# An antibody Fv against oxidoreductase ylbE

The starting design is an antibody Fv that sits across a strand of its target and the neighboring loops and helices. The target is oxidoreductase ylbE from Candidatus Burkholderia verschuerenii, possibly a single domain of it. All structures here are modeled, so every effect on binding is a prediction, not a measurement.

Target sequence: MSSMKVLLIGAHGRTGRLIARRLHEQAVPFRALLRKSAHKSEFAAMGAEIVLGDLTHDFSHAFDDITHVVYAAGSAETEGVLQEREIDRDAVMRTADYAKRRRVHQLIVVSALSAYHPERNPLSLRH

Starting design: VH: EVQLQESGAELMKPGASVKISCKATGYTLYHYFMEWIKQRPGHSLEWIGEIDPGYGETYYNEKVKGKVTFTADASSNTAYMQLSSLTSEDSAVYYCARSITYLLYWGQGTTLTVSS VL: DIELTQSPATLSVTPGDSVSLSCRASQSVSTNLHWYQQKSHESPRLLIKYATTLESGIPSRFSGSGSGTDFTLSINSVETEDFGVYFCQQGSSYPYTFGGGTKLDIK

In silico complex, binder last:
């Protein structure tokens, strides 16, 4: 039986932070894919492995030894009155392709609707 | 195979500057943080700081603020550390190491000797 | 800064003995605590990541335990190749820090 390791894509967004906090509370090992170093210490304090990558480029290195993937990235804008943007279909398709090639057990894509309903637990969403 | 190859040993005089290189092979440099670590003879490992090689963002240990500068060159897949205003306190072995918070891959170390 | 205190500073043992090395953090690092072995004139080698996870290729006689502030590296039946210096490292918060090391010597 392989041990569980979760890859969290979109960790620094609102939904991503909630998921990271929940993974930490449940003692689930996870890796955060971050675009820049400014967020590293937040996730390192939660015990996350940290790798760097841009969803518009090759990020397949993030999938090494991963059993589950949670995709929580969206088109983030400025703060304040946020209009939820469409999920980047190209990034999601690349994620699915990488997950398939690595025989990842499960891929969860968090929808835009969960971003508007803070009482929902993102890990309870089904896709 | 992942390897980090550092530049060779340096013998320097006080007040000089030196630049140590760390060439990565087997992976793309900007996919991971690079850490720099100092070890004086008979002493523990001392974290100098880190660089995000893709954006050039750095974090320096406060103890070395103003002494070191990290850079990276994506085209050569190489990270650099420059030490300035050398003193005998800078005589040490310097390591680069690839990080995802733990340090699996280390350079072989660069011995720096500073003497008059 | 998070200070990591390793004890003992030196441990002299005979091959076949079992030993435990301590690392104490000045504040919680959760499980972001890693163990390295360094032999003379070599780079450190990762042994244990995240307090308890054995790195691939490391002999099973090595194990790690603890969380928060108190951590232990255990070596079951020490072999001659195990002599060297052992360091703990926290990656929880800046600045990242190492312990002072425990030297494992032949008695």
């Amino acid at each position: 039986m392989s041990s569980m390791k979760v890859l969290l894509i979109g960790a620094h967004g609102r939904t991503g932070r909630l998921i990271a906090r929940r993974l930490h509370e449940q003692a689930v090992p996870f890796r955060a894919l971050l675009r820049k170093s400014a967020h590293k210490s937040e996730f390192a304090a939660m015990g996350a492995e940290i790798v760097l990558g841009d969803l518009t480029h090759d990020f397949s290195h993030a999938f090494d030894d991963i059993t589950h993937v949670v995709y929580a990235a969206g088109s983030a804008e400025t703060e304040g009155v946020l209009q939820e943007r469409e999920i980047d279909r190209d990034a999601v398709m690349r994620t699915a392709d990488y997950a398939k090639r690595r025989r990842v057990h499960q891929l969860i894509v968090v929808s835009a609707l969960s971003a508007y309903h803070p009482e929902r637990n993102p890990l309870s969403l089904r896709h | 195979e992942v390897q980090l190859q550092e530049s060779g040993a340096e013998l320097m005089k006080p007040g000089a500057s030196v630049k140590i290189s760390c060439k990565a092979t087997g992976y793309t440099l900007y996919h991971y943080f690079m850490e720099w670590i100092k070890q004086r003879p008979g002493h523990s490992l001392e974290w100098i700081g880190e660089i995000d090689p893709g954006y050039g963002e750095t974090y320096y240990n406060e103890k070395v603020k103003g002494k070191v500068t990290f850079t990276a060159d994506a085209s050569s897949n190489t990270a650099y550390m420059q030490l300035s205003s050398l003193t005998s306190e800078d005589s040490a072995v310097y390591y680069c190491a690839r990080s995802i918070t733990y340090l699996l891959y280390w350079g072989q170390g660069t011995t720096l000797t500073v003497s008059s | 800064d998070i200070e990591l205190t390793q004890s003992p500073a030196t441990l002299s043992v005979t091959p076949g003995d079992s030993v435990s090395l301590s690392c104490r953090a000045s504040q919680s690092v959760s499980t972001n605590l890693h163990w390295y072995q360094q032999k003379s004139h070599e780079s450190p080698r990762l042994l244990i990541k995240y307090a308890t996870t054995l790195e691939s290729g490391i002999p099973s006689r090595f194990s790690g335990s603890g969380s928060g502030t108190d951590f232990t590296l255990s070596i079951n039946s020490v072999e001659t190749e195990d002599f060297g210096v052992y360091f703990c490292q926290q990656g929880s918060s800046y600045p990242y820090t190492f312990g002072g090391g425990t030297k494992l010597d032949i008695k």

Numbering is sequential along each chain, not by an antibody scheme. Heavy-chain H31 and I100 form backbone-to-backbone hydrogen bonds with target L52 and I50, respectively. Heavy-chain Y102 and light-chain Y50 meet target E49, while heavy-chain E35 and E50 form salt bridges with target K40. Heavy-chain CDR2 covers the target's R35 to S37 loop.

## Around target K40 and the E49 to L52 strand

The first mutant combines heavy-chain E50->D and I100->W, and predicted affinity falls sharply. No reliable pose emerges. The shorter aspartate may not reach target K40, and tryptophan may crowd target E49 and I50, but the two effects cannot be separated.

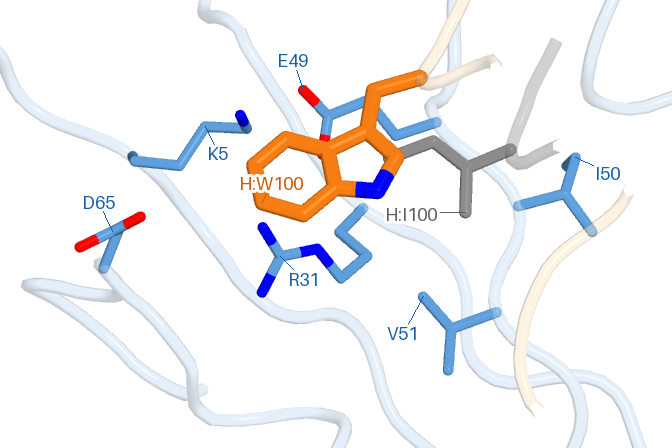
Heavy-chain I100->W, with the old side chain gray, the new one orange, and target residues including E49, I50 and V51 blue. Dashes in these pictures mark polar contacts in a single prediction; the discussion ignores those that don't recur across predictions.

Heavy-chain E50->Q underperforms the starting design in silico. Glutamine still rests against target K40, but the salt bridge goes, as does light-chain Y96's packing against that lysine. Since glutamine is about the size of glutamate, the charge probably matters.

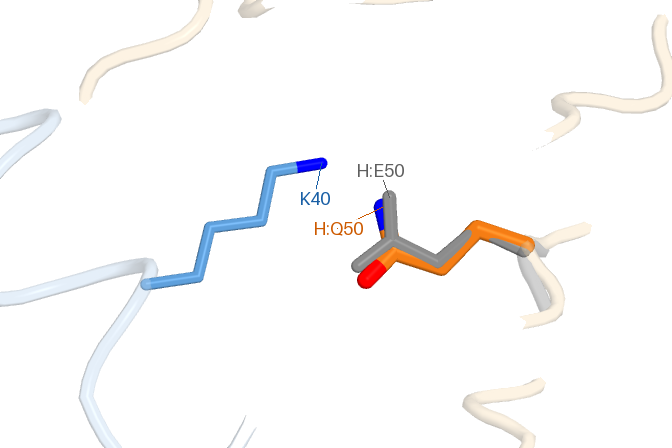
Heavy-chain E50->Q beside target K40.

With heavy-chain F33->Y, predicted affinity falls. Both rings touch target S37, K40 and L52, but heavy-chain D52 loses its hydrogen bond to the target S37 backbone, and heavy-chain Y55 leaves target K36. The added hydroxyl may crowd this loop.

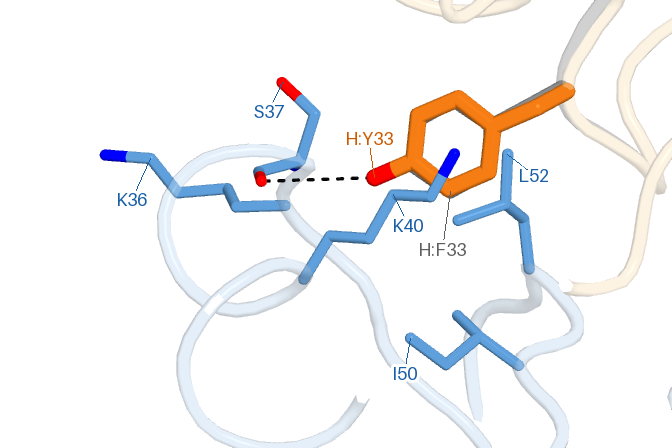
Heavy-chain F33->Y near target S37, K40 and L52.

Heavy-chain I100->P is far less likely to bind, by the model, and has no dependable pose. Proline lacks an amide hydrogen and constrains the backbone, so it plausibly disrupts the pairing with target I50.

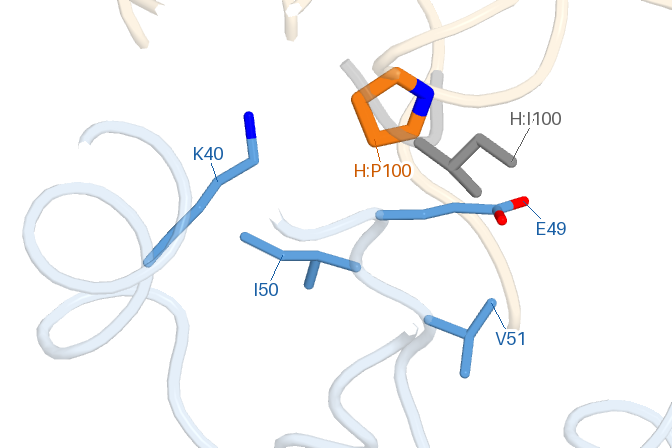
Heavy-chain I100->P near target E49, I50 and V51.

Heavy-chain Y102->F underperforms badly in silico. Tyrosine both lies against target E49 and hydrogen-bonds to it; with phenylalanine, the Fv's placement is uncertain. Only a hydroxyl is removed, which suggests that this bond is an anchor.

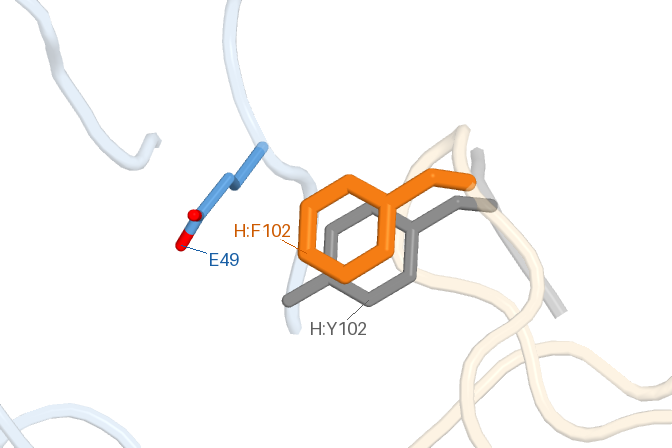
Heavy-chain Y102->F beside target E49.

Pairing heavy-chain Y55->L with T101->L makes predicted affinity fall, and leaves the pose unresolved. Leucine cannot replace the tyrosine's hydrogen bond to target R35. The second leucine may not fit where threonine grazes target A44, A48 and I50. Either change could be responsible.

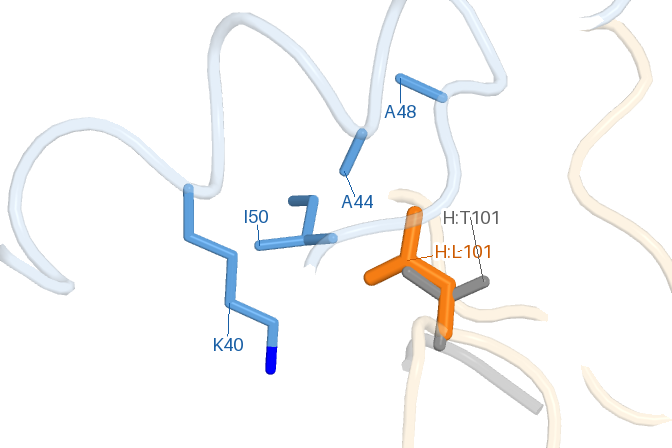
Heavy-chain T101->L near target A44, A48 and I50.

Heavy-chain F33->V with I100->V outperforms the starting design by a wide margin in silico. Heavy-chain V33 keeps target L52 but releases S37 and K40, while heavy-chain V100 preserves isoleucine's packing and backbone bond. Heavy-chain E50 and light-chain Y96 stop packing against target K40, and heavy-chain E57 loses its hydrogen bond to target S37. Smaller side chains may let the surfaces settle together more easily, though neither change is tested alone. This mutant becomes the working design.

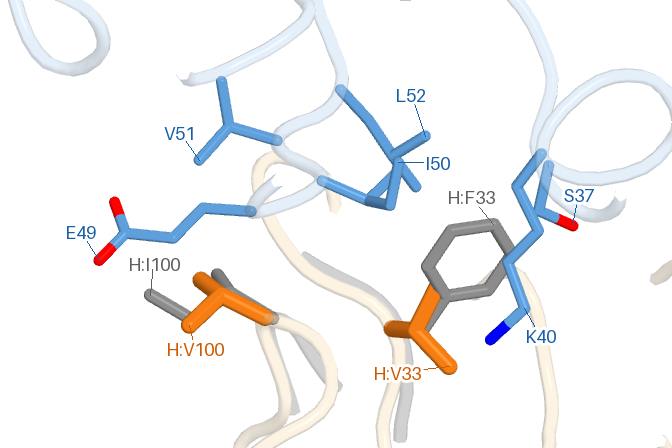
Heavy-chain F33->V and I100->V with target K40, E49, I50 and L52.

## The R35 to A38 loop and the interface rim

Predicted affinity rises with heavy-chain Y30->T, which joins the working design. Both residues only brush target L52, and heavy-chain Y55 loses its hydrogen bond to target R35. The contacts do not explain the gain.

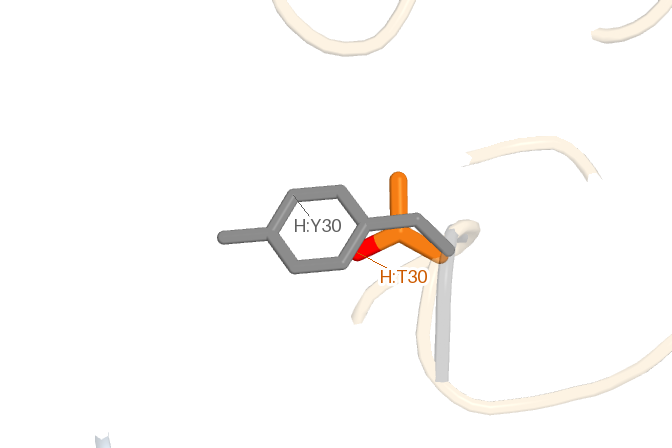
Heavy-chain Y30->T, with no target residue close enough to draw.

Heavy-chain E57->D leaves predicted affinity about level and is not kept. The shorter acid gives up a hydrogen bond to the target A38 backbone, while heavy-chain Y55 regains its bond to target R35, perhaps in compensation.

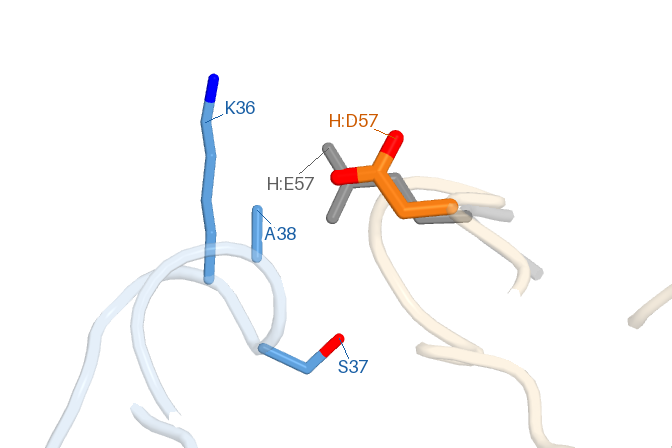
Heavy-chain E57->D near target K36, S37 and A38.

Light-chain G91->S is more likely to bind, by the model, and is carried forward. Serine, like glycine, makes only slight contact with target A44. Light-chain N32 shifts its hydrogen bond from the backbone of target A44 to that of A45, heavy-chain Y55 bonds to target R35 again, and light-chain Y94 stops packing against target K40. The benefit may be indirect, through a small adjustment in how the Fv sits.

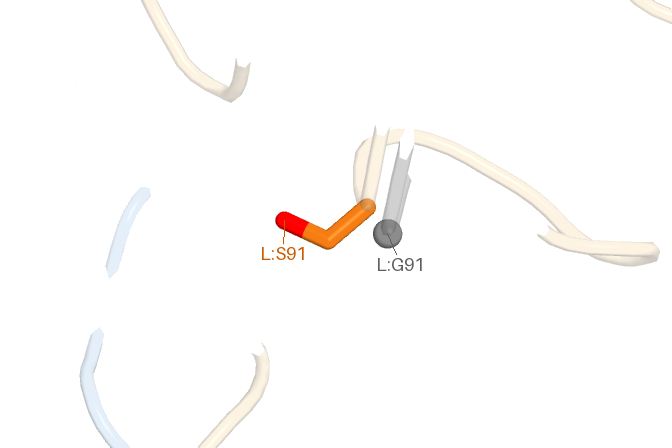
Light-chain G91->S, with no target residue within drawing range.

Heavy-chain Y55->F roughly matches the working design in silico and is set aside. The ring still lies along target R35 and K36 without the hydrogen bond to R35, so this hydroxyl appears dispensable.

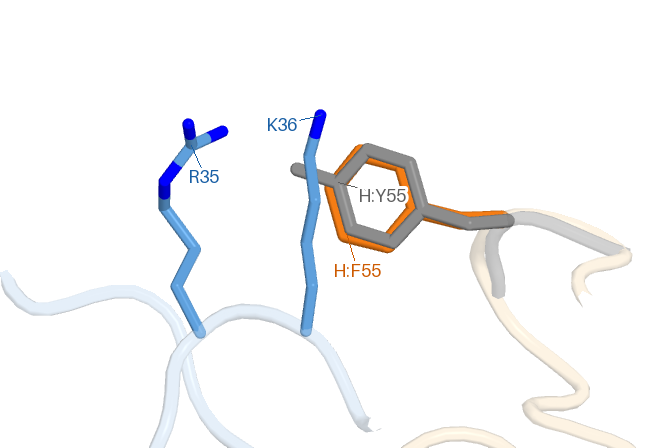
Heavy-chain Y55->F beside target R35 and K36.

Combining heavy-chain Y55->F with light-chain S92->T also leaves predicted affinity about the same. The ring keeps its packing, and threonine, like serine, scarcely reaches target A45. Neither change is kept.

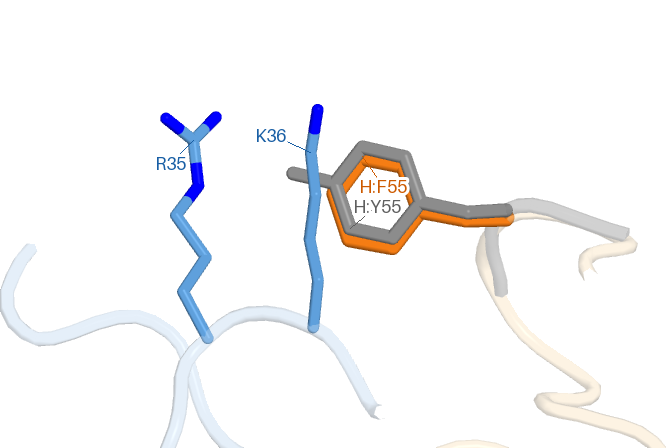
Heavy-chain Y55->F in the double mutant, with target R35 and K36.

The mutant with heavy-chain Y32->P and light-chain S92->P underperforms in silico. It adopts a different pose, in which light-chain P92 presses against target K40, A44 and I50. Heavy-chain P32 holds no stable contact where tyrosine met target V51 and H61. The new packing may not make up for that loss, although either proline could reshape its loop.

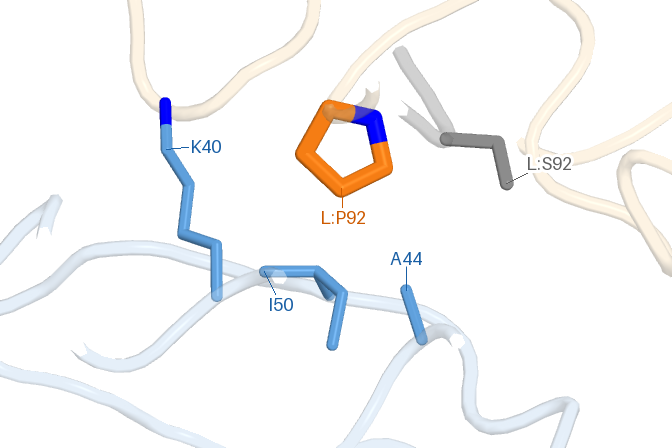
Light-chain S92->P near target K40, A44 and I50, with the old binder overlaid on the new pose.

Heavy-chain D52->N with E57->D is about as likely to bind as the working design, by the model, and is not adopted. Heavy-chain D57 leaves target A38 and takes over the hydrogen bonds to target S37 that heavy-chain D52 made. The new asparagine turns to the target R35 backbone and L52. This exchange may explain the even result.

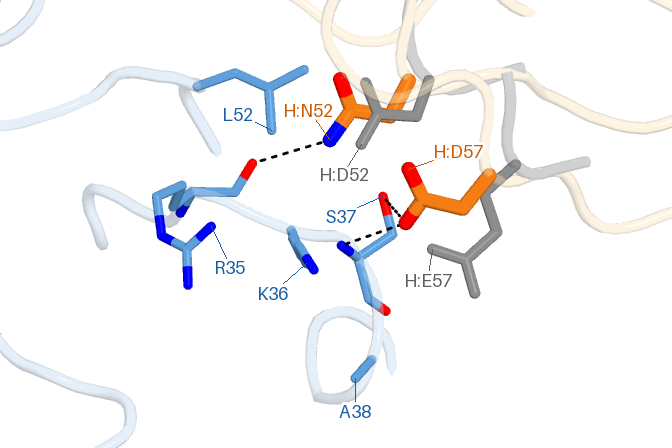
Heavy-chain D52->N and E57->D with target R35, S37, A38 and L52.

## Heavy-chain loops along the target strand

With heavy-chain Y102->G, predicted affinity falls steeply, and no trustworthy pose remains. Glycine removes both the ring and the hydroxyl that meet target E49. As with phenylalanine, the lost hydrogen bond is a likely cause.

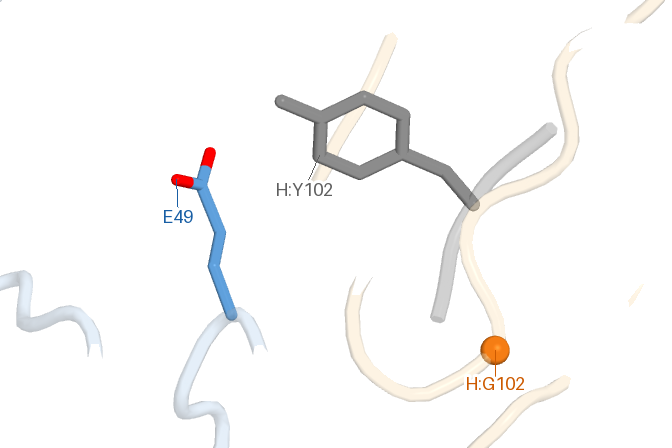
Heavy-chain Y102->G beside target E49, with the mutant overlaid on the earlier pose.

Heavy-chain H31->Y with Y55->W performs on par in silico, so the working design stands. Heavy-chain Y31 keeps the backbone bond to target L52 and still touches target H61, but no longer hydrogen-bonds to it. Tryptophan covers target R35 and K36 and bonds to the R35 backbone. Heavy-chain E57 gains contact with target K36, while heavy-chain Y32 loses target H61. Both sites seem to accept another ring, though opposing effects could cancel.

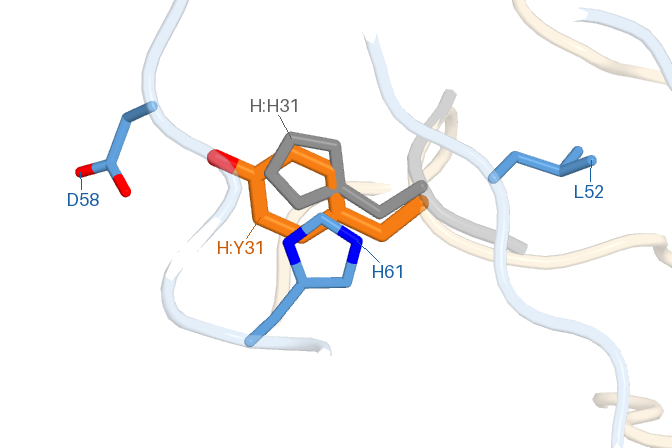
Heavy-chain H31->Y near target L52, D58 and H61.

Heavy-chain S99->D is much less likely to bind, by the model, and cannot be placed reliably. Serine only skims target I50, so lost contacts explain little. Aspartate may bring a poorly accommodated charge next to the backbone pairing of heavy-chain V100.

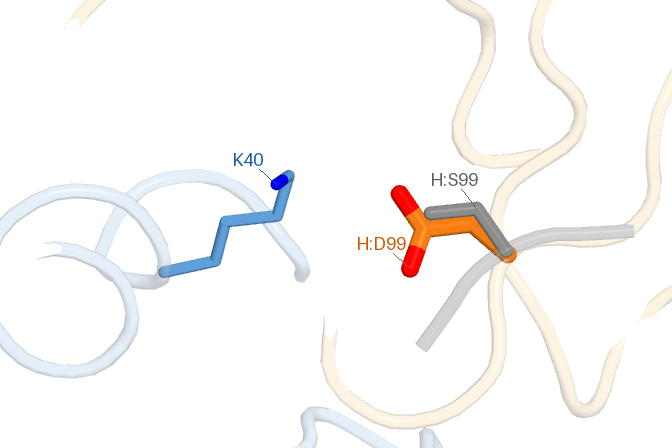
Heavy-chain S99->D near target K40, with the mutant overlaid on the earlier pose.

## The whole interface

The best design carries heavy-chain Y30->T, F33->V and I100->V with light-chain G91->S. It far outperforms the start in silico, and its interface is modeled with confidence.

Final design: VH: EVQLQESGAELMKPGASVKISCKATGYTLTHYVMEWIKQRPGHSLEWIGEIDPGYGETYYNEKVKGKVTFTADASSNTAYMQLSSLTSEDSAVYYCARSVTYLLYWGQGTTLTVSS VL: DIELTQSPATLSVTPGDSVSLSCRASQSVSTNLHWYQQKSHESPRLLIKYATTLESGIPSRFSGSGSGTDFTLSINSVETEDFGVYFCQQSSSYPYTFGGGTKLDIK

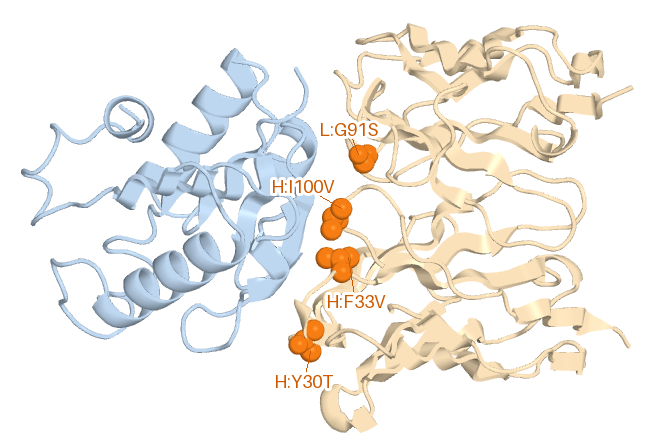
The final complex, with the target pale blue, the binder pale orange, and side chains that differ from the start as orange spheres.

The predictions favor a binder that pairs with the backbone of target L52 and I50 through heavy-chain positions 31 and 100. They favor heavy-chain Y102, hydroxyl included, at target E49, and negatively charged heavy-chain E50 at target K40. Light-chain Y50 also holds target E49, and heavy-chain Y32 covers target V51 and H61.

Compact valines are favored together at heavy-chain 33 and 100, as are threonine at heavy-chain 30 and serine at light-chain 91. The target's R35 to A38 loop seems more permissive, accepting several aromatic rings at heavy-chain 55 and rearranged polar partners at heavy-chain 52 and 57.

The predictions argue against tyrosine at heavy-chain 33, aspartate at 99, proline at 100, and removing the charge at 50 or the hydroxyl at 102. Heavy-chain D50, W100, L55, L101 and P32, and light-chain P92, are also suspect, though each is seen only in a double mutant.